# Fitting a nanobody to a helical face of a DUF47 protein

The site on this DUF47 family protein from Desulfurococcaceae poses a mixed chemical problem. Its helices and loops place aromatic and aliphatic side chains beside acids and bases, so a binder has to cover nonpolar surface without stranding charged groups away from water. All structures and binding outcomes here are computed predictions, not measurements.

Target sequence: MSLWTWVSRRRREDLLKFYVEHVDYVGKVVEESKRVVDELVVGNAELVATHWNSVFELEKRADDVKRRILAELASEAFHPIDREEIVRLVLTTDDVAAYAKAWSRRAVLYLPERVPEGIGRILKEMASKVVEAVRYMKKAAEHLPKDPRSVLEIANSIESLEEEVDDLRHDVFREILKFCERSKVSSCLLLKEIMDSIENAADRCEDVADVLRGIALLGI

Starting nanobody: QVQLQESGGGLVQAGGSLRLSCAASGSFSEILATDWDRQAPGKQRELVATINIFGTTNYADSVKGRFTISRDNAKNTVYLQMNSLKPEDTAVYYCNALIMDNRDRVHFYWGQGTQVTVSS

Computed backbone of the complex, before any changes:
């Protein structure tokens, strides 16, 4: 085994460790953003604000880890194709946190209005499935070096969760349109933006699963 | 540092009117929402009226048609116009506001309250 093979392997292991840290922070952002939705639905404006402040701080920490990964990838130790795929993985993973932050900001702007119960129930369920999808993303990242075949199964689970979110989106969008007939434009637009941001986060989770699946297939 | 100051309370006869003011001062980016609550002696605090950044208002059933909440963004002040006052409206009125600071953090602030007394 050559010195270059050992050095290249160690650098890949370090990047994977940083990526696991990044997706862990992304998961924390999404979990806190889920709590923002929960408290919006309950009508607890003070807790919406508290969890928004936590989302804002956690997203900054996730961004710091992303920047560290991108700086490390600027080194000459990586094949250009591997570098491109890891950049795609990191940026797409970071987008999940960006959409979670986006739905949380819209929730703050909706205050102090109450969310109609039927809409709120579905929005909570959609956000819960994104939380679960990100937990699977972290698990897949942890399994990449030792069990790449399990990553294929985990990626399928993430895809199933995205499909469930899309189905729920169709249901809640119908309810939002009915609400729009009787609400201020700003009220229904904010609920629609929350719905869209949750769905977009789920879409990015599926995109991450596709990248992870591709990486795992190269390792088999 | 943000402070809320209520004013405009007092003693008034039934059927009269008062206008309460809630002025926000200090360093902040935006007032996202303002509520007026009230608490009568021996009773729970209750929501009276709300107004958000887009001008959307909500009122307790007991005050609909009599009270109007409004805001003046240039003065960072929210008003509660109280018409056709009843003895049952006697309470300490509190404003509270959800305010975004200049670093995108969101906090609640409470005023100290202003007494409204409606005599029969």
């Amino acid at each position: 085994m050559s010195l270059w093979t050992w050095v290249s392997r160690r650098r890949r292991e370090d990047l994977l460790k940083f990526y696991v840290e990044h997706v862990d922070y992304v998961g924390k952002v999404v979990e806190e953003s889920k709590r923002v939705v929960d408290e919006l639905v309950v009508g607890n404006a003070e807790l919406v604000a508290t969890h928004w402040n936590s989302v804002f701080e956690l997203e900054k920490r996730a961004d710091d880890v992303k920047r560290r990964i991108l700086a490390e990838l600027a080194s000459e130790a990586f094949h250009p194709i591997d570098r491109e795929e890891i950049v795609r993985l990191v940026l797409t993973t970071d987008d999940v946190a960006a959409y979670a932050k986006a739905w949380s900001r819209r929730a703050v702007l909706y205050l102090p209005e109450r969310v109609p119960e039927g809409i709120g129930r579905i929005l909570k369920e959609m956000a819960s499935k994104v939380v679960e999808a990100v937990r699977y993303m972290k698990k897949a990242a942890e399994h990449l070096p030792k069990d790449p075949r399990s990553v294929l199964e985990i990626a399928n689970s993430i895809e199933s969760l995205e499909e469930e979110v899309d189905d729920l989106r169709h249901d809640v969008f119908r309810e939002i349109l009915k609400f729009c007939e009787r609400s201020k434009v700003s009220s229904c637009l904010l609920l629609k933006e929350i719905m869209d941001s949750i769905e977009n986060a789920a879409d990015r989770c599926e995109d991450v699963a596709d990248v992870l699946r591709g990486i795992a297939l190269l390792g088999i | 540092q943000v402070q809320l100051q209520e004013s405009g309370g007092g003693l008034v006869q039934a059927g009269g009117s008062l206008r309460l003011s809630c002025a926000a001062s200090g360093s902040f980016s935006e007032i996202l929402a303002t509520d007026w609550d009230r608490q009568a002696p021996g009773k729970q605090r209750e929501l009276v009226a709300t107004i958000n950044i887009f001008g959307t208002t909500n009122y307790a059933d007991s005050v609909k048609g009599r009270f109007t909440i409004s805001r003046d963004n240039a003065k960072n002040t929210v008003y509660l116009q109280m018409n056709s006052l009843k003895p049952e409206d006697t309470a300490v009125y509190y404003c509270n506001a959800l305010i975004m600071d200049n670093r995108d953090r969101v906090h609640f602030y409470w005023g100290q309250g202003t007494q409204v007394t409606v005599s029969s």

Numbering runs sequentially along each chain and follows no antibody scheme. All edits are in the nanobody, and target residues are labelled as such. Each mutant is built on and compared with the template, meaning the best design so far.

## 1. T50->S

T50 in CDR2 rests against target P112. Against the target, T50->S makes for an essentially unchanged binder in the prediction, and the template stays. Serine still meets the proline, which suggests that the threonine methyl contributes little.

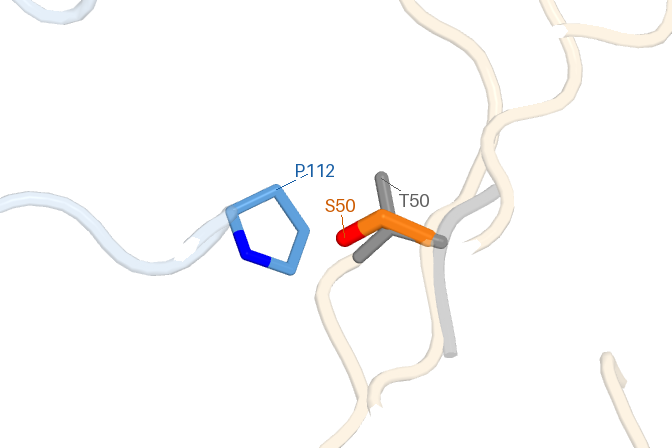
T50->S beside target P112, with the old side chain in gray, the new one in orange and target residues in blue. Only one of the repeated predictions is pictured each time, with dashes for its possible hydrogen bonds; a bond that most other predictions lack is treated as absent in the text.

## 2. F54->Q

F54 in CDR2 lies on target S186 and L190. In the presence of F54->Q, predicted binding appears greatly diminished, so phenylalanine is kept. The mutant cannot be placed reliably on the target. A flexible polar amide is probably a poor substitute for a ring that covers a leucine.

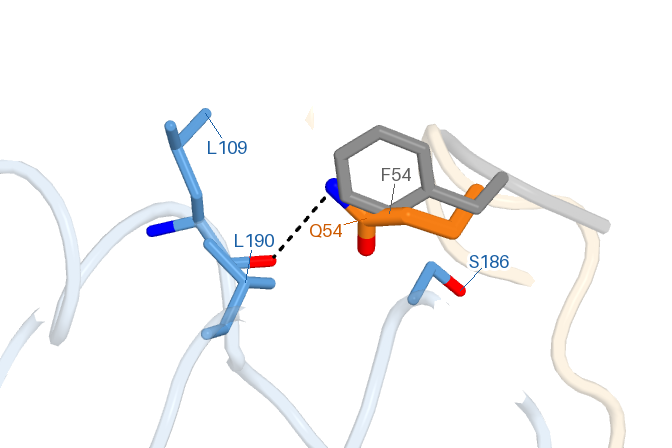
F54->Q with target L109, S186 and L190.

## 3. V106->G and F108->W

In CDR3, V106 touches target A49, W52 and V108, and its backbone hydrogen-bonds to target N53. Binder F108 covers target A45 and E46. Against the template, V106->G with F108->W is predicted to leave a far poorer binder, and both are dropped. No dependable binding arrangement emerges. Glycine may loosen the loop or tryptophan may crowd the helix, but their effects cannot be separated.

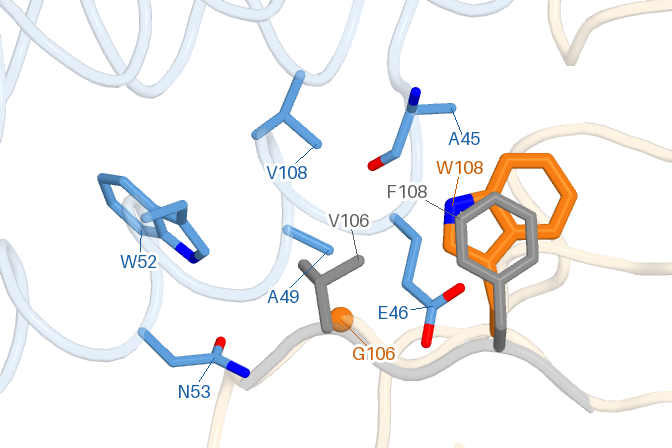
V106->G and F108->W laid onto the template's pose, with target A45, E46, A49, W52, N53 and V108.

## 4. N52->I

N52 in CDR2 only grazes the target stretch from L109 to E113. N52->I makes for a much worse predicted binder and is not retained. The mutant's placement is uncertain, and the faint original contacts do not explain so large a loss. The position may need a polar group or have little room for a bulkier one.

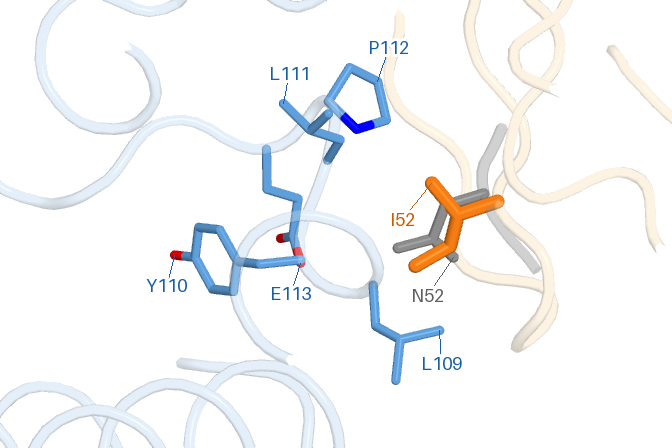
N52->I beside target residues L109 through E113.

## 5. L32->K and F108->M

L32 in CDR1 sits at the fringe of target V108, L109 and L111, while binder F108 meets target A45 and E46. With L32->K and F108->M present, modelled binding appears about the same, and neither is carried forward.

K32 leans on target V108 and L109, presumably through its hydrocarbon stem. M108 keeps only target E46, and binder D104 loses its salt bridge to target R105. Gains and losses may cancel.

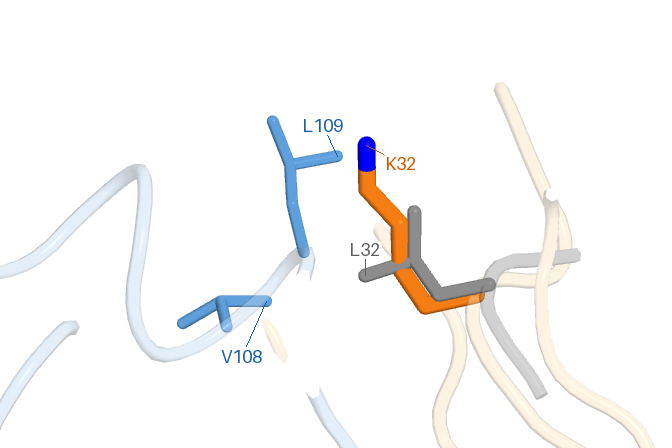
L32->K with target V108 and L109.

## 6. A33->Y

A33 in CDR1 touches target P112. Relative to the template, A33->Y is predicted to give a far better binder, and this mutant becomes the template.

Tyrosine spans target L111 and P112. Elsewhere, binder M100 gains contact with target R105, while binder L98 loses target L111. The likely benefit is a broad ring covering leucine and proline surface that a methyl group cannot reach.

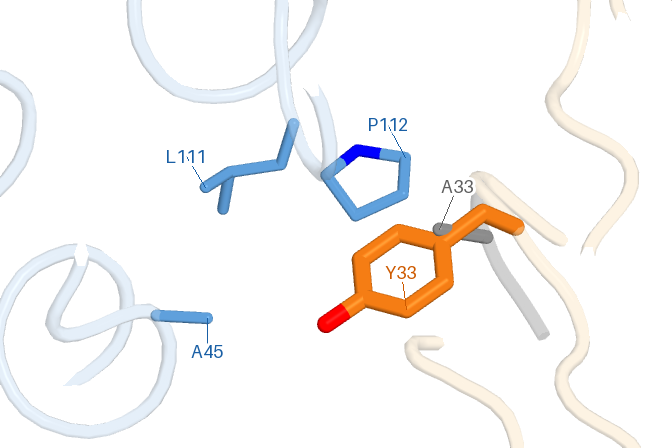
A33->Y with target A45, L111 and P112.

## 7. N52->T and V106->A

N52 now skims target L111 and P112. V106 contacts target A49 and W52, with its backbone bonded to target N53. Together, N52->T and V106->A make for a better predicted binder, and both enter the template.

T52 just brushes target P112. A106 gives up target W52 but keeps its other contacts, and binder E30 gains a salt bridge to target R105. Smaller side chains may let the nanobody settle differently, although neither edit can be credited alone.

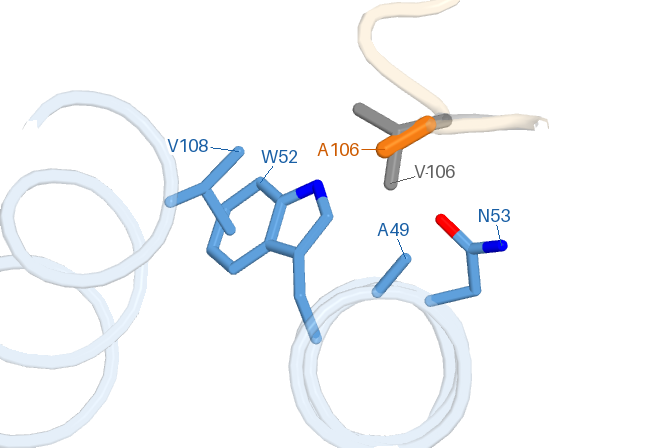
V106->A with target A49, W52, N53 and V108.

## 8. A106->R and F108->N

A106 sits against target A49 and bonds through its backbone to target N53, while F108 rests on target A45 and E46. In the presence of A106->R and F108->N, computed binding appears sharply diminished, and the template stands. There is no trustworthy complex to inspect. Arginine may be too long for a position so near the helix, asparagine may forfeit the ring's packing, or both.

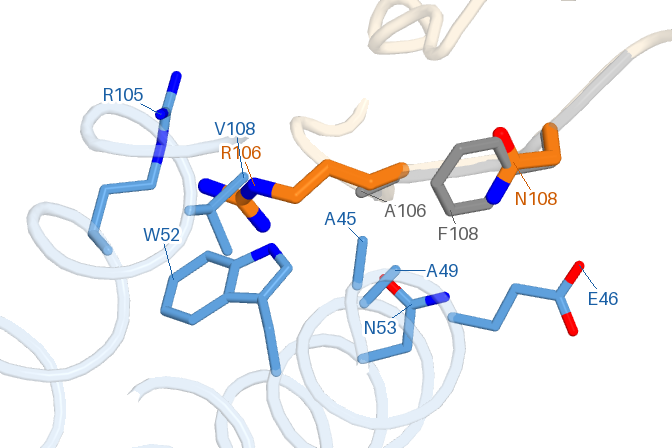
A106->R and F108->N overlaid on the template's pose, with target residues including A45, E46, A49 and N53.

## 9. Y33->K

Y33 covers target L111 and P112. Y33->K is predicted to leave a much poorer binder than the template, so tyrosine stays.

Lysine holds only target L111. Binder L32 and T52 pick up target L109 and L111 respectively, but the E30 salt bridge breaks and binder F54 leaves target L190. Length alone seems unable to replace the ring, and a charge is probably costly on this nonpolar patch.

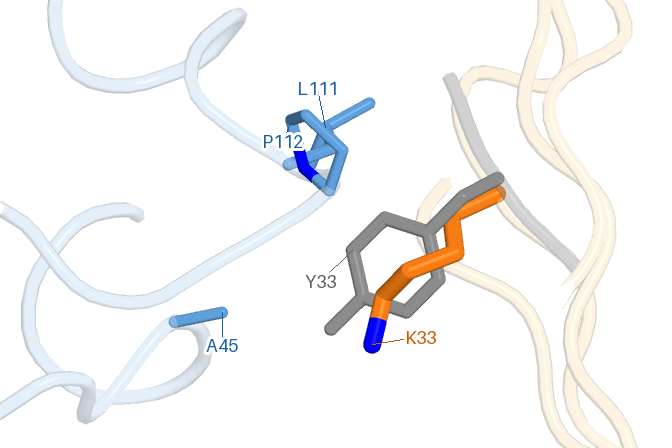
Y33->K with target A45, L111 and P112.

## 10. A106->S

A106 offers a methyl group to target A49 and a backbone hydrogen bond to target N53. A106->S makes for a far worse binder in the prediction and is discarded.

Serine keeps the backbone bond and adds hydrogen bonds to target N53 and the backbone of target A49. However, binder E30 and M100 both lose hold of target R105. The new bonds may fail to repay the cost of stripping water from the hydroxyl, and may shift the nanobody's seating.

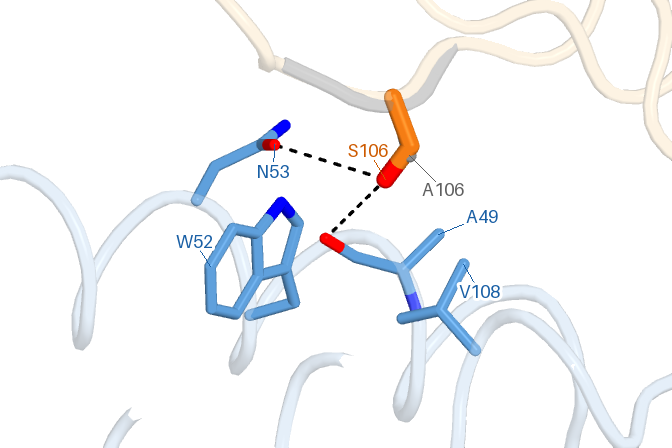
A106->S with target A49, W52, N53 and V108.

## 11. L32->I

L32 makes only glancing contact with target V108 and L109. With L32->I, predicted binding appears enhanced, and the mutant becomes the template.

Isoleucine settles against both residues, and binder M100 gains target W52 and V108. Branching closer to the backbone probably puts the same nonpolar bulk where it fits the helix more snugly.

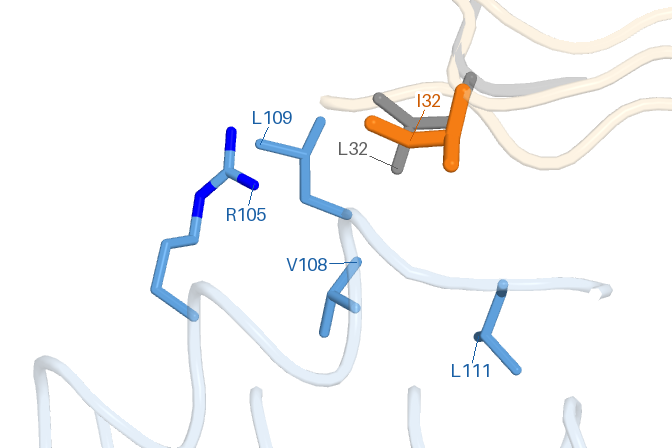
L32->I with target R105, V108, L109 and L111.

## 12. T52->I

T52 lies just within reach of target P112. Against the template, T52->I is predicted to leave a poorer binder, and threonine remains.

Isoleucine presses more closely on the proline, but binder M100 loses target W52. As with mutant 4, the result suggests that a larger, wholly nonpolar side chain here disturbs the surrounding fit.

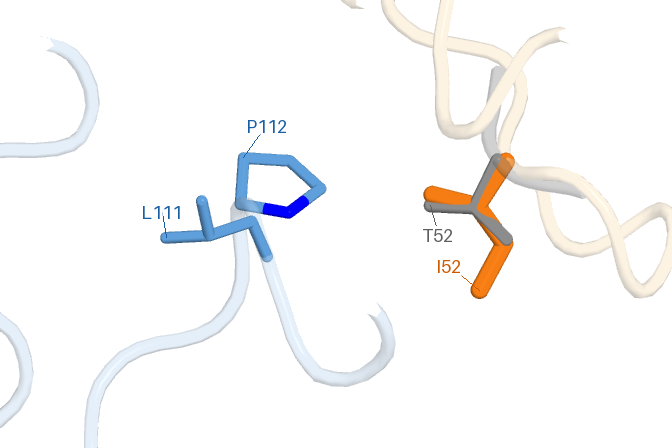
T52->I with target L111 and P112.

## 13. R103->S

R103 in CDR3 holds its positive charge near that of target K60. R103->S makes for a practically unchanged predicted binder and is not adopted.

Serine removes that pairing and lightly touches target F56. Binder R105, however, now approaches target K60 and loses its packing against target E57, while binder M100 loses target W52. These changes may offset any relief from repulsion.

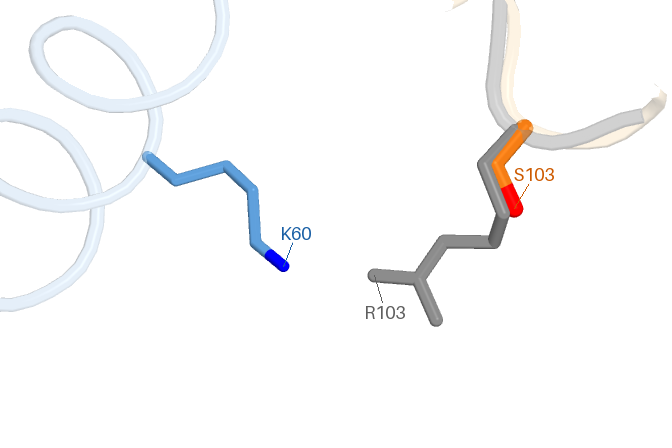
R103->S near target K60.

## 14. R105->K

Binder R105 in CDR3 lies along target N53, F56 and E57, forming a salt bridge with the glutamate. In the presence of R105->K, modelled binding appears unaffected, and the template keeps arginine. Lysine reproduces these contacts, so either long, positive side chain seems adequate.

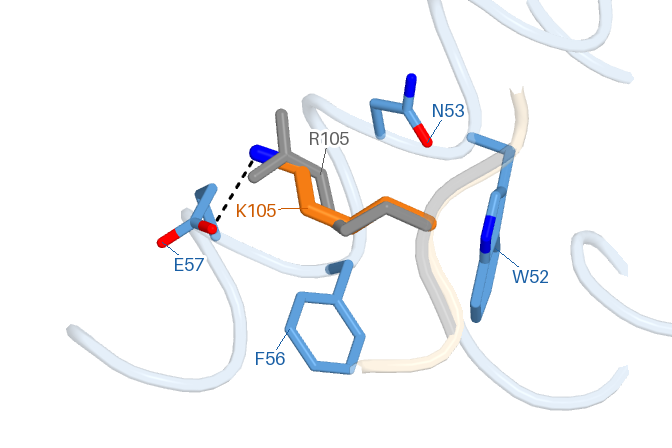
Binder R105->K with target W52, N53, F56 and E57.

## 15. R103->F

R103 still sits close to the like-charged target K60. R103->F is predicted to leave the binder about level with the template, which is retained.

The ring scarcely reaches target F56. Binder R105 loses packing against target F56 and E57, and binder F108 loses target A49. With arginine, serine and phenylalanine faring alike, position 103 is probably peripheral.

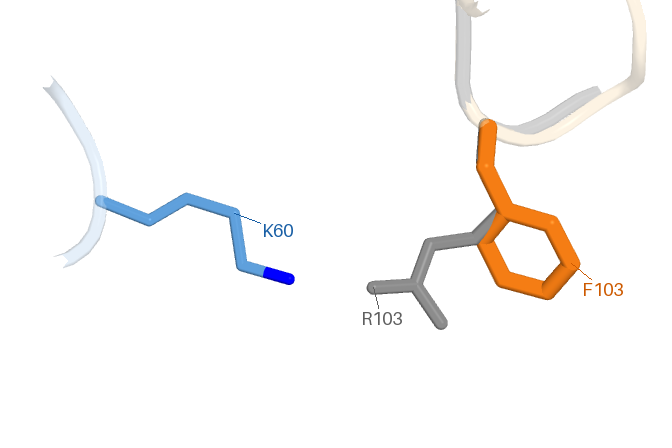
R103->F near target K60.

## 16. T56->V and F108->L

T56 in CDR2 grazes target K184, and F108 spreads over target A45, E46 and A49. T56->V with F108->L makes for a worse predicted binder, and neither is kept.

Valine comes into fuller contact with target K184, but leucine retains only a faint touch on target E46. Lost aromatic coverage is a plausible cause, though the valine may also contribute.

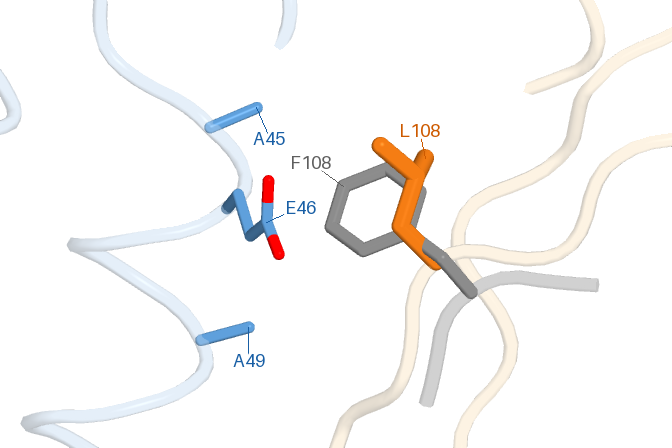
F108->L with target A45, E46 and A49.

## What this target wants from a binder

The best design overall is mutant 11, which carries L32->I, A33->Y, N52->T and V106->A. It is predicted to bind far better than the starting nanobody, and its interface is modelled with confidence.

Final nanobody: QVQLQESGGGLVQAGGSLRLSCAASGSFSEIIYTDWDRQAPGKQRELVATITIFGTTNYADSVKGRFTISRDNAKNTVYLQMNSLKPEDTAVYYCNALIMDNRDRAHFYWGQGTQVTVSS

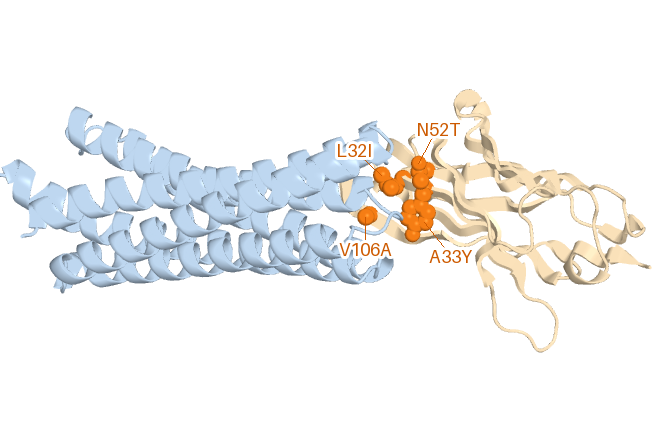
The final complex, with the target in pale blue, the nanobody in pale orange and side chains that differ from the start as orange spheres.

The predictions favor close nonpolar coverage of target V108, L109, L111 and P112. On the binder, that means isoleucine at 32, a tyrosine ring at 33, and phenylalanine at 54, which also reaches target S186 and L190. Single edits support each choice. Binder T50, I53 and L98 add contacts around this patch.

Along the target helix from A45 to E57, the favored binder has alanine at 106, with its backbone bonded to target N53, and arginine or lysine at 105 facing target E57. Phenylalanine is the safest choice at binder 108, although methionine appears tolerated and every edit there comes paired with another. The benefit of binder A106 and T52 is likewise seen only jointly.

Binder E30 and D104 form salt bridges with target R105, and binder M100 lies across target W52, R105 and V108. These positions are never edited, but the contacts of E30 and M100 often come and go with predicted gains and losses, so they look worth preserving. Binder 103 accepts varied side chains, and 50 accepts serine.

The predictions disfavor lysine at binder 33, glutamine at 54, isoleucine at 52 and serine at 106, as well as glycine with tryptophan or arginine with asparagine at 106 and 108. They also caution against judging an edit by its own new contacts, since added packing or hydrogen bonding can come with losses elsewhere in the interface.